# Nanobody design against 3-methyl-2-oxobutanoate hydroxymethyltransferase

The target is 3-methyl-2-oxobutanoate hydroxymethyltransferase from Flavobacterium.

Target sequence: MKKSLFLLVSLFAISSSFSQENEVRKCIDDFFIAFHLKDTTQLKKMCHEEIIMCTVSTKNKGTKLKNDGFDVFLKSIASIPSNVIFLEKLLDYRIEIDGDLAHVWTPYEFFVNEKLSHQGVNSFTLIKEYDNLWKIVYIIDTRKMKSL

Starting nanobody, numbered sequentially along the chain: QVQLVESGGGSVQAGGSLRLSCAASGKLDSNYAVGWFRQAPGKEREGVAALVVDLQQTYYADSVKGRFTVSLDNAKNTVYLQMNSLKPEDTALYYCAADRGDDDDLLRPADYEYWGQGTQVTVSA

Folding the sequences together gives this model.
Amino acid sequence: MKKSLFLLVSLFAISSSFSQENEVRKCIDDFFIAFHLKDTTQLKKMCHEEIIMCTVSTKNKGTKLKNDGFDVFLKSIASIPSNVIFLEKLLDYRIEIDGDLAHVWTPYEFFVNEKLSHQGVNSFTLIKEYDNLWKIVYIIDTRKMKSL
Amino acid sequence: QVQLVESGGGSVQAGGSLRLSCAASGKLDSNYAVGWFRQAPGKEREGVAALVVDLQQTYYADSVKGRFTVSLDNAKNTVYLQMNSLKPEDTALYYCAADRGDDDDLLRPADYEYWGQGTQVTVSA
């Protein structure tokens, strides 16, 4: 009886951990599905209204933080011609969760019309809100362009 | 090293249209943005429209939104500015410019490295 109770508690803890990690991963995957479809309505819904988007820039011989602006990002996605097909391929997911806070580290390769354009890493911060849905509150990325 | 040559300027009546071309001598890879700028006599050079080569994202000054369209022909290595519903206040010398980088203000002239010689657009009342 004592061993059986220990096993039940352990299985419950493992199942709960998988459920949270799967939820966060699904949020990231759904974000990129919306991104690839250029679905700015869905992108907006998946993000907190106070989201901060940044890029690590190396222009002008130094490292700079560029604040991209979420509304500007959405408008830029809407401006992409229909004949431009792109894919951000995530190479890994490194997920850390503490209660209602999550961080996801995703190395990526970015393709335009099936050709590699650049690569880098995304760093996501997410929170779980009152409705039990994960929302993205912060994205920062690096970008490594092809050498000449 | 990128060299830029504008063409397509001219004189037109208010309400008319013109298409400007910016031919690039060097390959504009995904790391480039191309901007259109204009300078009226006695005024500072101002951003009009820009295109990021990567995904062909476009950006416009408020004064031209809905009237101007920037586009890229990769095969010709040429960026176009289609100007519709032209007004006398659009009269200016128009420049194309190119910059290598993804994080600059795309309508700010100081952020651009390569410049064309300019093409004149005159819009009469």

Nothing here is measured in a lab: both the structures and the effects of the changes are computed predictions.

## Candidate 1

What happens when D104N removes a negative charge from the binder's CDR3?

Prediction: The candidate ranks about level with the starting design, which remains the incumbent. The start has no reliably placed complex, whereas N104 is modelled hydrogen bonding to target T55 and R143. These contacts bring no clear advantage.

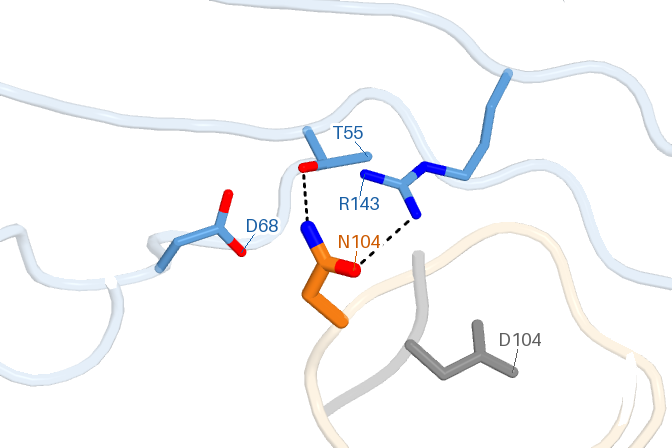
D104N near target T55, D68 and R143, with the old binder laid onto the new pose (old side chain gray, new one orange, target residues blue). In every panel, a dashed line is a polar contact in that particular model; only those that persist from model to model count as bonds in the text.

## Candidate 2

How does the binder fare with L55I+D103T, which puts beta-branched residues in CDR2 and CDR3?

Prediction: It ranks lower, and both changes are dropped. Neither design is placed on the target with confidence, so contacts cannot explain the difference.

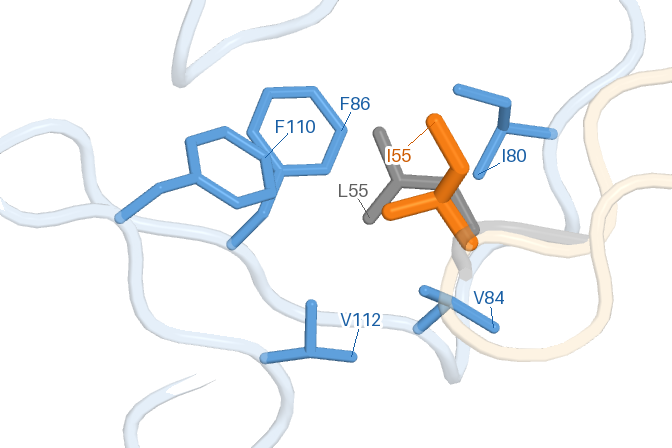
L55I beside target I80, V84, F86, F110 and V112.

## Candidate 3

What does S30Y, an aromatic ring in place of a small CDR1 side chain, do?

Prediction: S30Y is predicted to improve binding and is carried forward. The binder now takes a defined position, with Y30 against target K115. A tyrosine ring can lie along the hydrocarbon part of a lysine, which plausibly provides packing that serine is too small to offer.

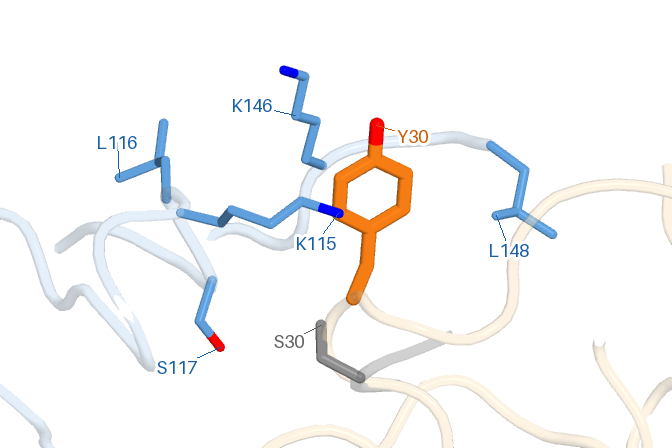
S30Y with target K115, L116, S117, K146 and L148.

## Candidate 4

What follows from N31L+G101Y, which adds hydrophobic bulk to CDR1 and CDR3?

Prediction: Predicted affinity is lower, so the incumbent stays. There, binder N31 hydrogen bonds to the backbone of target S117 and rests against M145, which binder G101 only grazes. The candidate loses its defined placement. Leucine cannot make that side-chain bond, and tyrosine may crowd the loop, but the two effects are not separated.

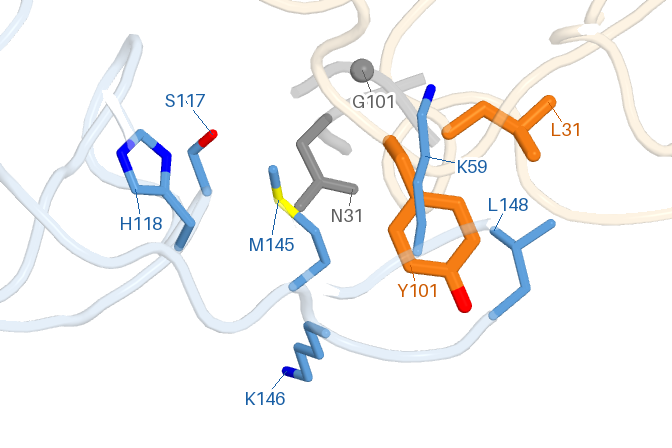
N31L+G101Y laid onto the earlier design's pose, near target K59, S117, H118 and M145.

## Candidate 5

How does Q57F, an amide exchanged for a phenyl ring in CDR2, affect the design?

Prediction: The change is predicted to be harmful and is discarded. Binder Q57 hydrogen bonds to the side chain and backbone of target S76 and contacts I80. With F57 the docking becomes uncertain, suggesting that a large nonpolar ring is a poor match for this partly polar helix surface.

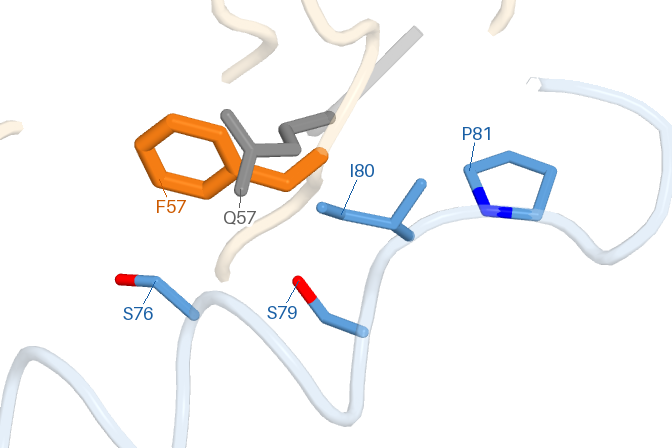
Q57F beside target S76, S79, I80 and P81.

## Candidate 6

What is the effect of Y30S+Y32D, which replaces two CDR1 tyrosines?

Prediction: The candidate ranks far lower and is set aside. In the incumbent, Y30 lies against target K115 and Y32 against target L148. Without the rings no dependable complex emerges, probably because short polar residues cannot supply the same packing.

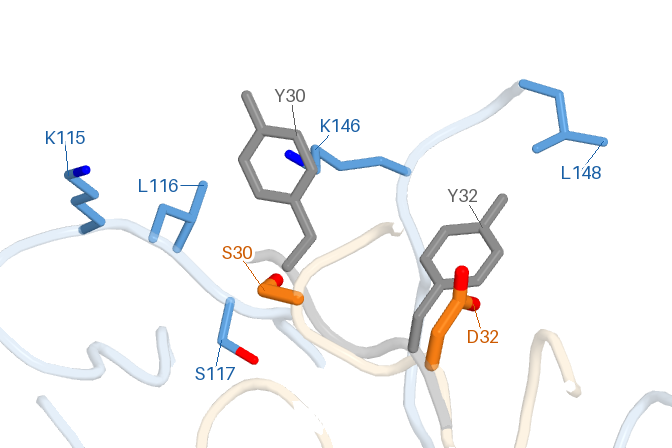
Y30S+Y32D with target K115, S117, K146 and L148.

## Candidate 7

Where does D29N+R100Y, which removes a charge from each of CDR1 and CDR3, leave the binder?

Prediction: The modelled interface improves, and both changes join the incumbent. Binder position 29 trades a salt bridge with target K115 for a hydrogen bond to the K146 backbone and contact with L148. Binder Y100 keeps the arginine's contact with target M145 and also bonds to the K146 backbone. Meanwhile, binder Y30 gains packing and a backbone hydrogen bond at target V112. This comparison cannot divide the credit between the changes.

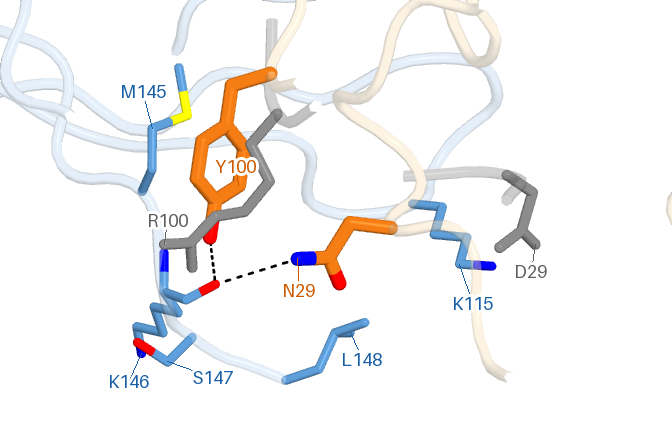
D29N+R100Y near target K115, M145, K146 and L148.

## Candidate 8

What does L55I do by itself in the incumbent's CDR2?

Prediction: It is predicted to impair binding severely, so leucine stays. Binder L55 sits among target I80, F86, F110 and V112, a hydrophobic cluster, while the I55 design has no trustworthy placement. Isoleucine is just as large but branches nearer the backbone, so the site appears to select for shape.

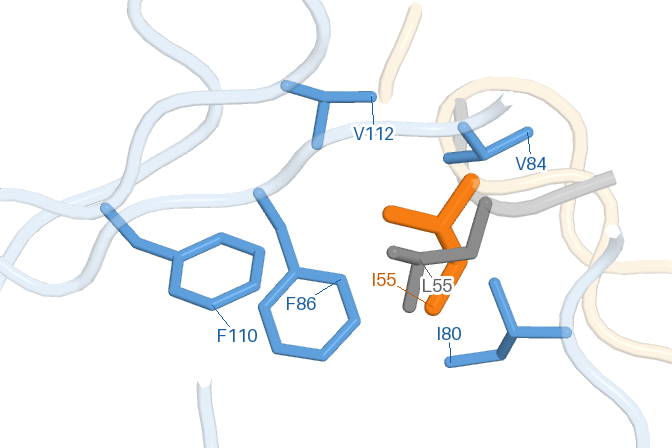
L55I among target I80, V84, F86, F110 and V112.

## Candidate 9

How does Y30R+N31S, a positive charge next to a smaller polar residue in CDR1, compare?

Prediction: The pair ranks lower and is not kept. Binder Y30 contacts target V112, K115 and S117, whereas R30 turns to the S147 backbone and L148. Binder S31 keeps neither of N31's contacts with target S117 and M145. CDR3 also loses contacts, including the salt bridge from D102 to target K59, and the new interactions apparently do not compensate.

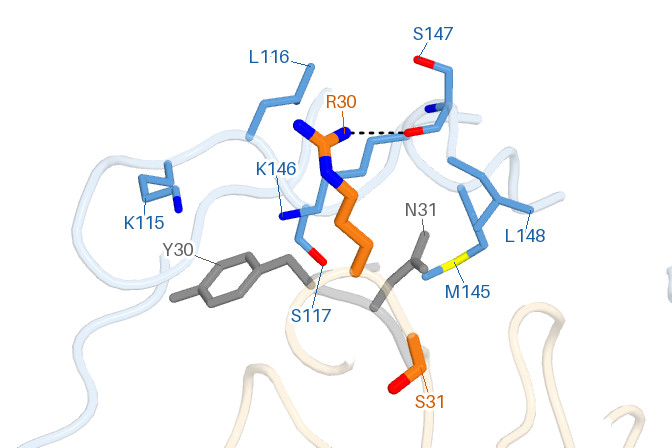
Y30R+N31S with target K115, S117, M145, S147 and L148.

## Candidate 10

What comes of D103Q, a neutral amide within CDR3's run of aspartates?

Prediction: Predicted affinity is higher, and Q103 is carried forward. Binder D103 forms salt bridges with target K59 and K66, while glutamine only brushes those lysines. The contacts do not explain the gain, though less repulsion within the acidic loop is one possibility.

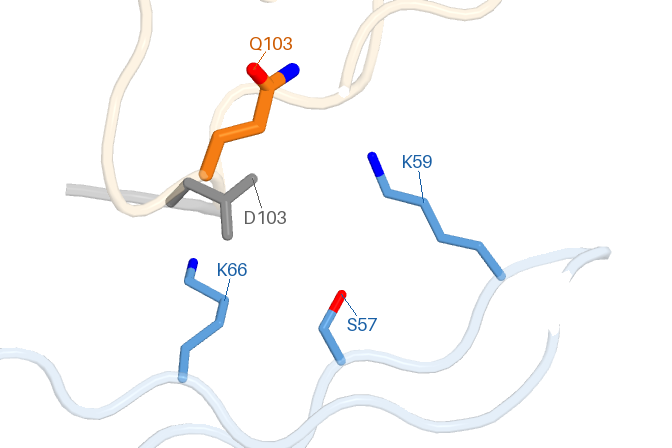
D103Q beside target S57, K59 and K66.

## Candidate 11

How does the design respond to L55F, a larger hydrophobic side chain in CDR2?

Prediction: The modelled interface deteriorates sharply, and the incumbent stands. Binder L55 nestles against target F86, F110 and V112, but with F55 the complex is no longer well defined. Together with L55I, this suggests that hydrophobicity alone cannot replace leucine's fit.

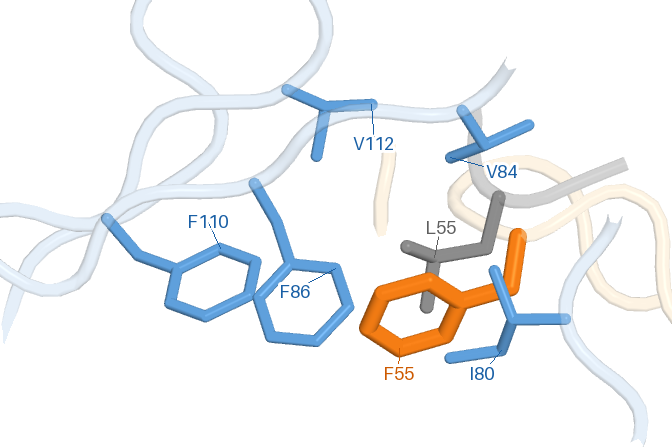
L55F among target I80, V84, F86, F110 and V112.

## Candidate 12

What happens when N31H swaps a CDR1 amide for an imidazole ring?

Prediction: Predicted affinity is much lower, so N31 is retained. Asparagine packs against target S117 and M145 and hydrogen bonds to both backbones. Histidine makes no lasting contact, the binder shifts, and its D102 leaves target M145. Given the earlier leucine and serine candidates, the amide's reach and bonding geometry probably both matter.

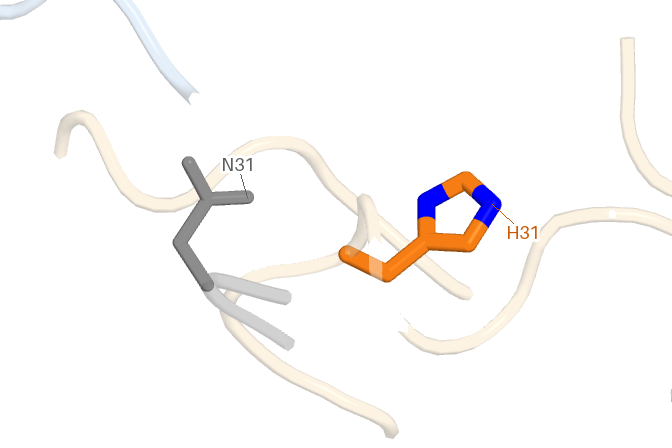
N31H with the old binder laid onto the new pose and no target residue near enough to draw.

## Candidate 13

What is the result of Q57N+R108D, which shortens a CDR2 amide and reverses a CDR3 charge?

Prediction: The pair is predicted to be helpful and enters the incumbent. Binder N57 gives up glutamine's hydrogen bonds to target S76 and S79 but packs against both, along with I80. Nearby, the binder's T58 backbone bonds to target S79, and its Y59 meets target S76. Binder D108 forms a salt bridge with target K66, where R108 had no stable partner. A closer fit to the helix, better charge matching or both could be responsible.

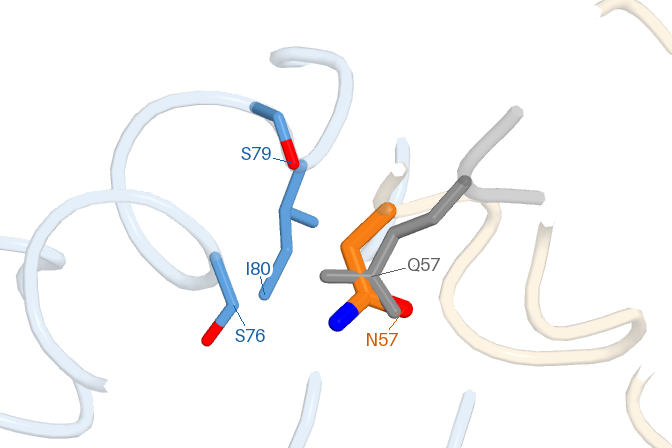
Q57N beside target S76, S79 and I80.

## Candidate 14

How does Y30G+D108W, which removes a ring from CDR1 and adds one to CDR3, turn out?

Prediction: It ranks far lower, and neither change is kept. Binder G30 loses tyrosine's contacts with target V112 and K115, and W108 loses the salt bridge to target K66. Binder N31 also loses both its hydrogen bonds to the target backbone, hinting that glycine loosens CDR1, although either change could contribute.

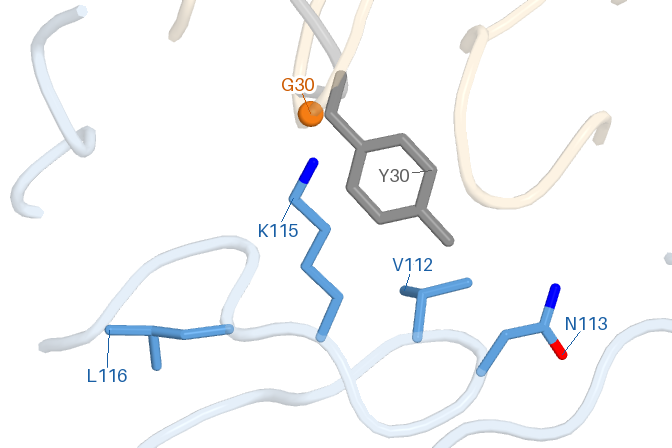
Y30G near target V112, N113, K115 and L116.

## Candidate 15

What do the small polar residues of Y30N+D102T do in CDR1 and CDR3?

Prediction: Together they are predicted to be very harmful, leaving the incumbent in place. Binder N30 loses target V112 and scarcely reaches K115. Binder D102 hydrogen bonds to target S57 and forms a salt bridge with K59; T102 gives up both, settling against target H118, R143 and M145. Two separate parts of the interface are disturbed at once.

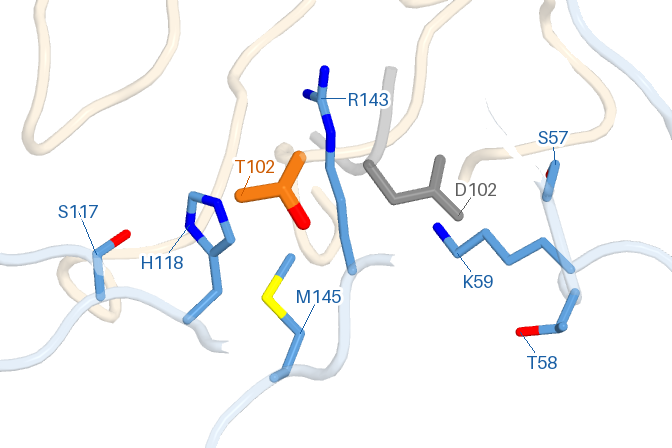
D102T with target S57, K59, H118, R143 and M145.

## Candidate 16

What does D102T do alone in CDR3?

Prediction: The modelled interface deteriorates, so aspartate stays. Binder T102 only grazes target R143, losing the contacts with S57, K59 and M145. Binder N31 also parts from target M145, and binder Y100 from target K146. The carboxylate, well suited to a lysine beside a serine, may help hold neighbouring contacts in position.

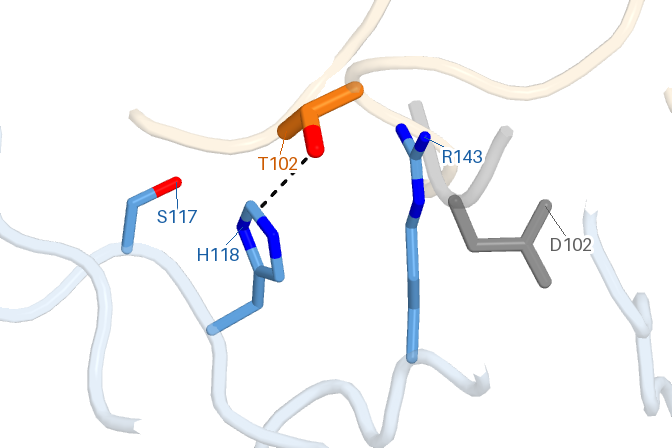
D102T near target S117, H118 and R143, with the old binder laid onto the new pose.

## Candidate 17

How does Y30N fare as a single change in CDR1?

Prediction: It is predicted to impair binding and is dropped. Binder N30 again loses target V112 and makes only glancing contact with K115, while binder N31, Y100 and D102 each lose an interaction at target M145 or K146. Asparagine seems to lack tyrosine's reach and flat surface. Y30N and D102T each cost less alone than together.

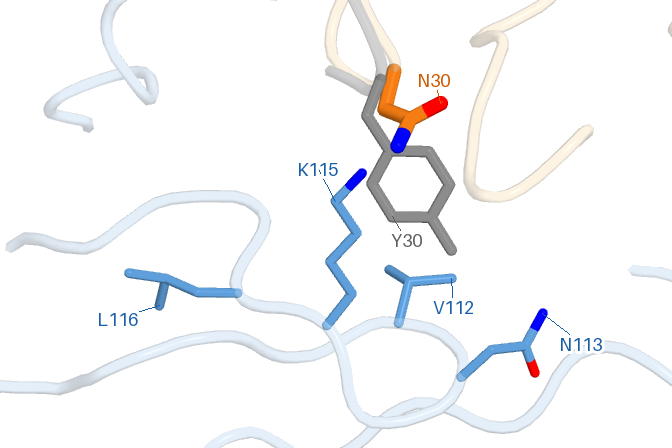
Y30N near target V112, N113, K115 and L116.

## Candidate 18

What happens when Y100R returns this CDR3 position to its starting residue?

Prediction: The candidate ranks much lower, and tyrosine is retained. Binder R100 still touches target M145 but loses the packing on K146 and the bond from its own backbone to K59. A positive side chain may be unwelcome near these two lysines. The reversal supports a contribution from Y100 itself, while the value of D29N remains open.

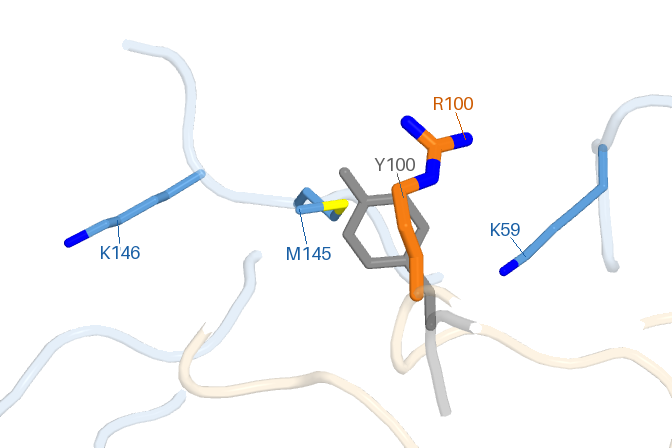
Y100R beside target K59, M145 and K146.

## What the predictions favor

The best design is candidate 13, which carries D29N+S30Y+Q57N+R100Y+D103Q+R108D. It ranks far higher than the start, and its interface is predicted with confidence.

Final sequence: QVQLVESGGGSVQAGGSLRLSCAASGKLNYNYAVGWFRQAPGKEREGVAALVVDLQNTYYADSVKGRFTVSLDNAKNTVYLQMNSLKPEDTALYYCAADYGDQDDLLDPADYEYWGQGTQVTVSA

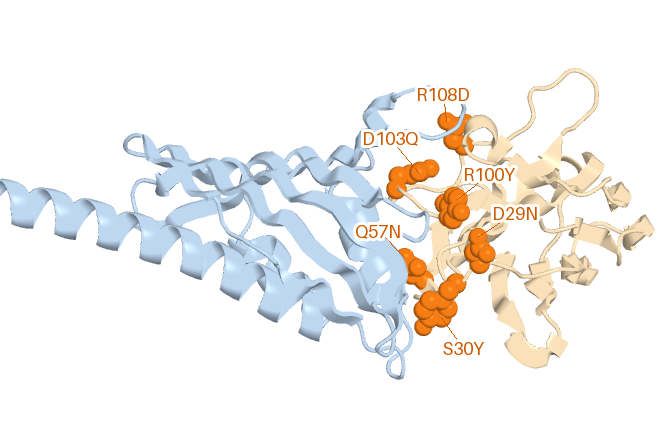
The final complex, with the target pale blue, the binder pale orange and the side chains that differ from the start as orange spheres.

In CDR1, the predictions favor tyrosine at binder position 30, against target V112 and K115, and asparagine at 31, bonding to the backbones of target S117 and M145. In CDR2, they favor leucine at 55 for the target's hydrophobic cluster of I80, F86, F110 and V112, and an amide at 57 along the target helix bearing S76 and S79.

In CDR3, they favor tyrosine at 100 against target M145 and K146, and aspartate at 102 beside target S57 and K59. Binder D99, D108 and D111 also pair with target lysines, although the benefit of D108 is never isolated. Acid is not preferred everywhere, since glutamine outranks a salt-bridging aspartate at binder position 103.

The predictions argue against isoleucine or phenylalanine at binder position 55, phenylalanine at 57, histidine at 31, arginine at 100, threonine at 102 and loss of the ring at 30.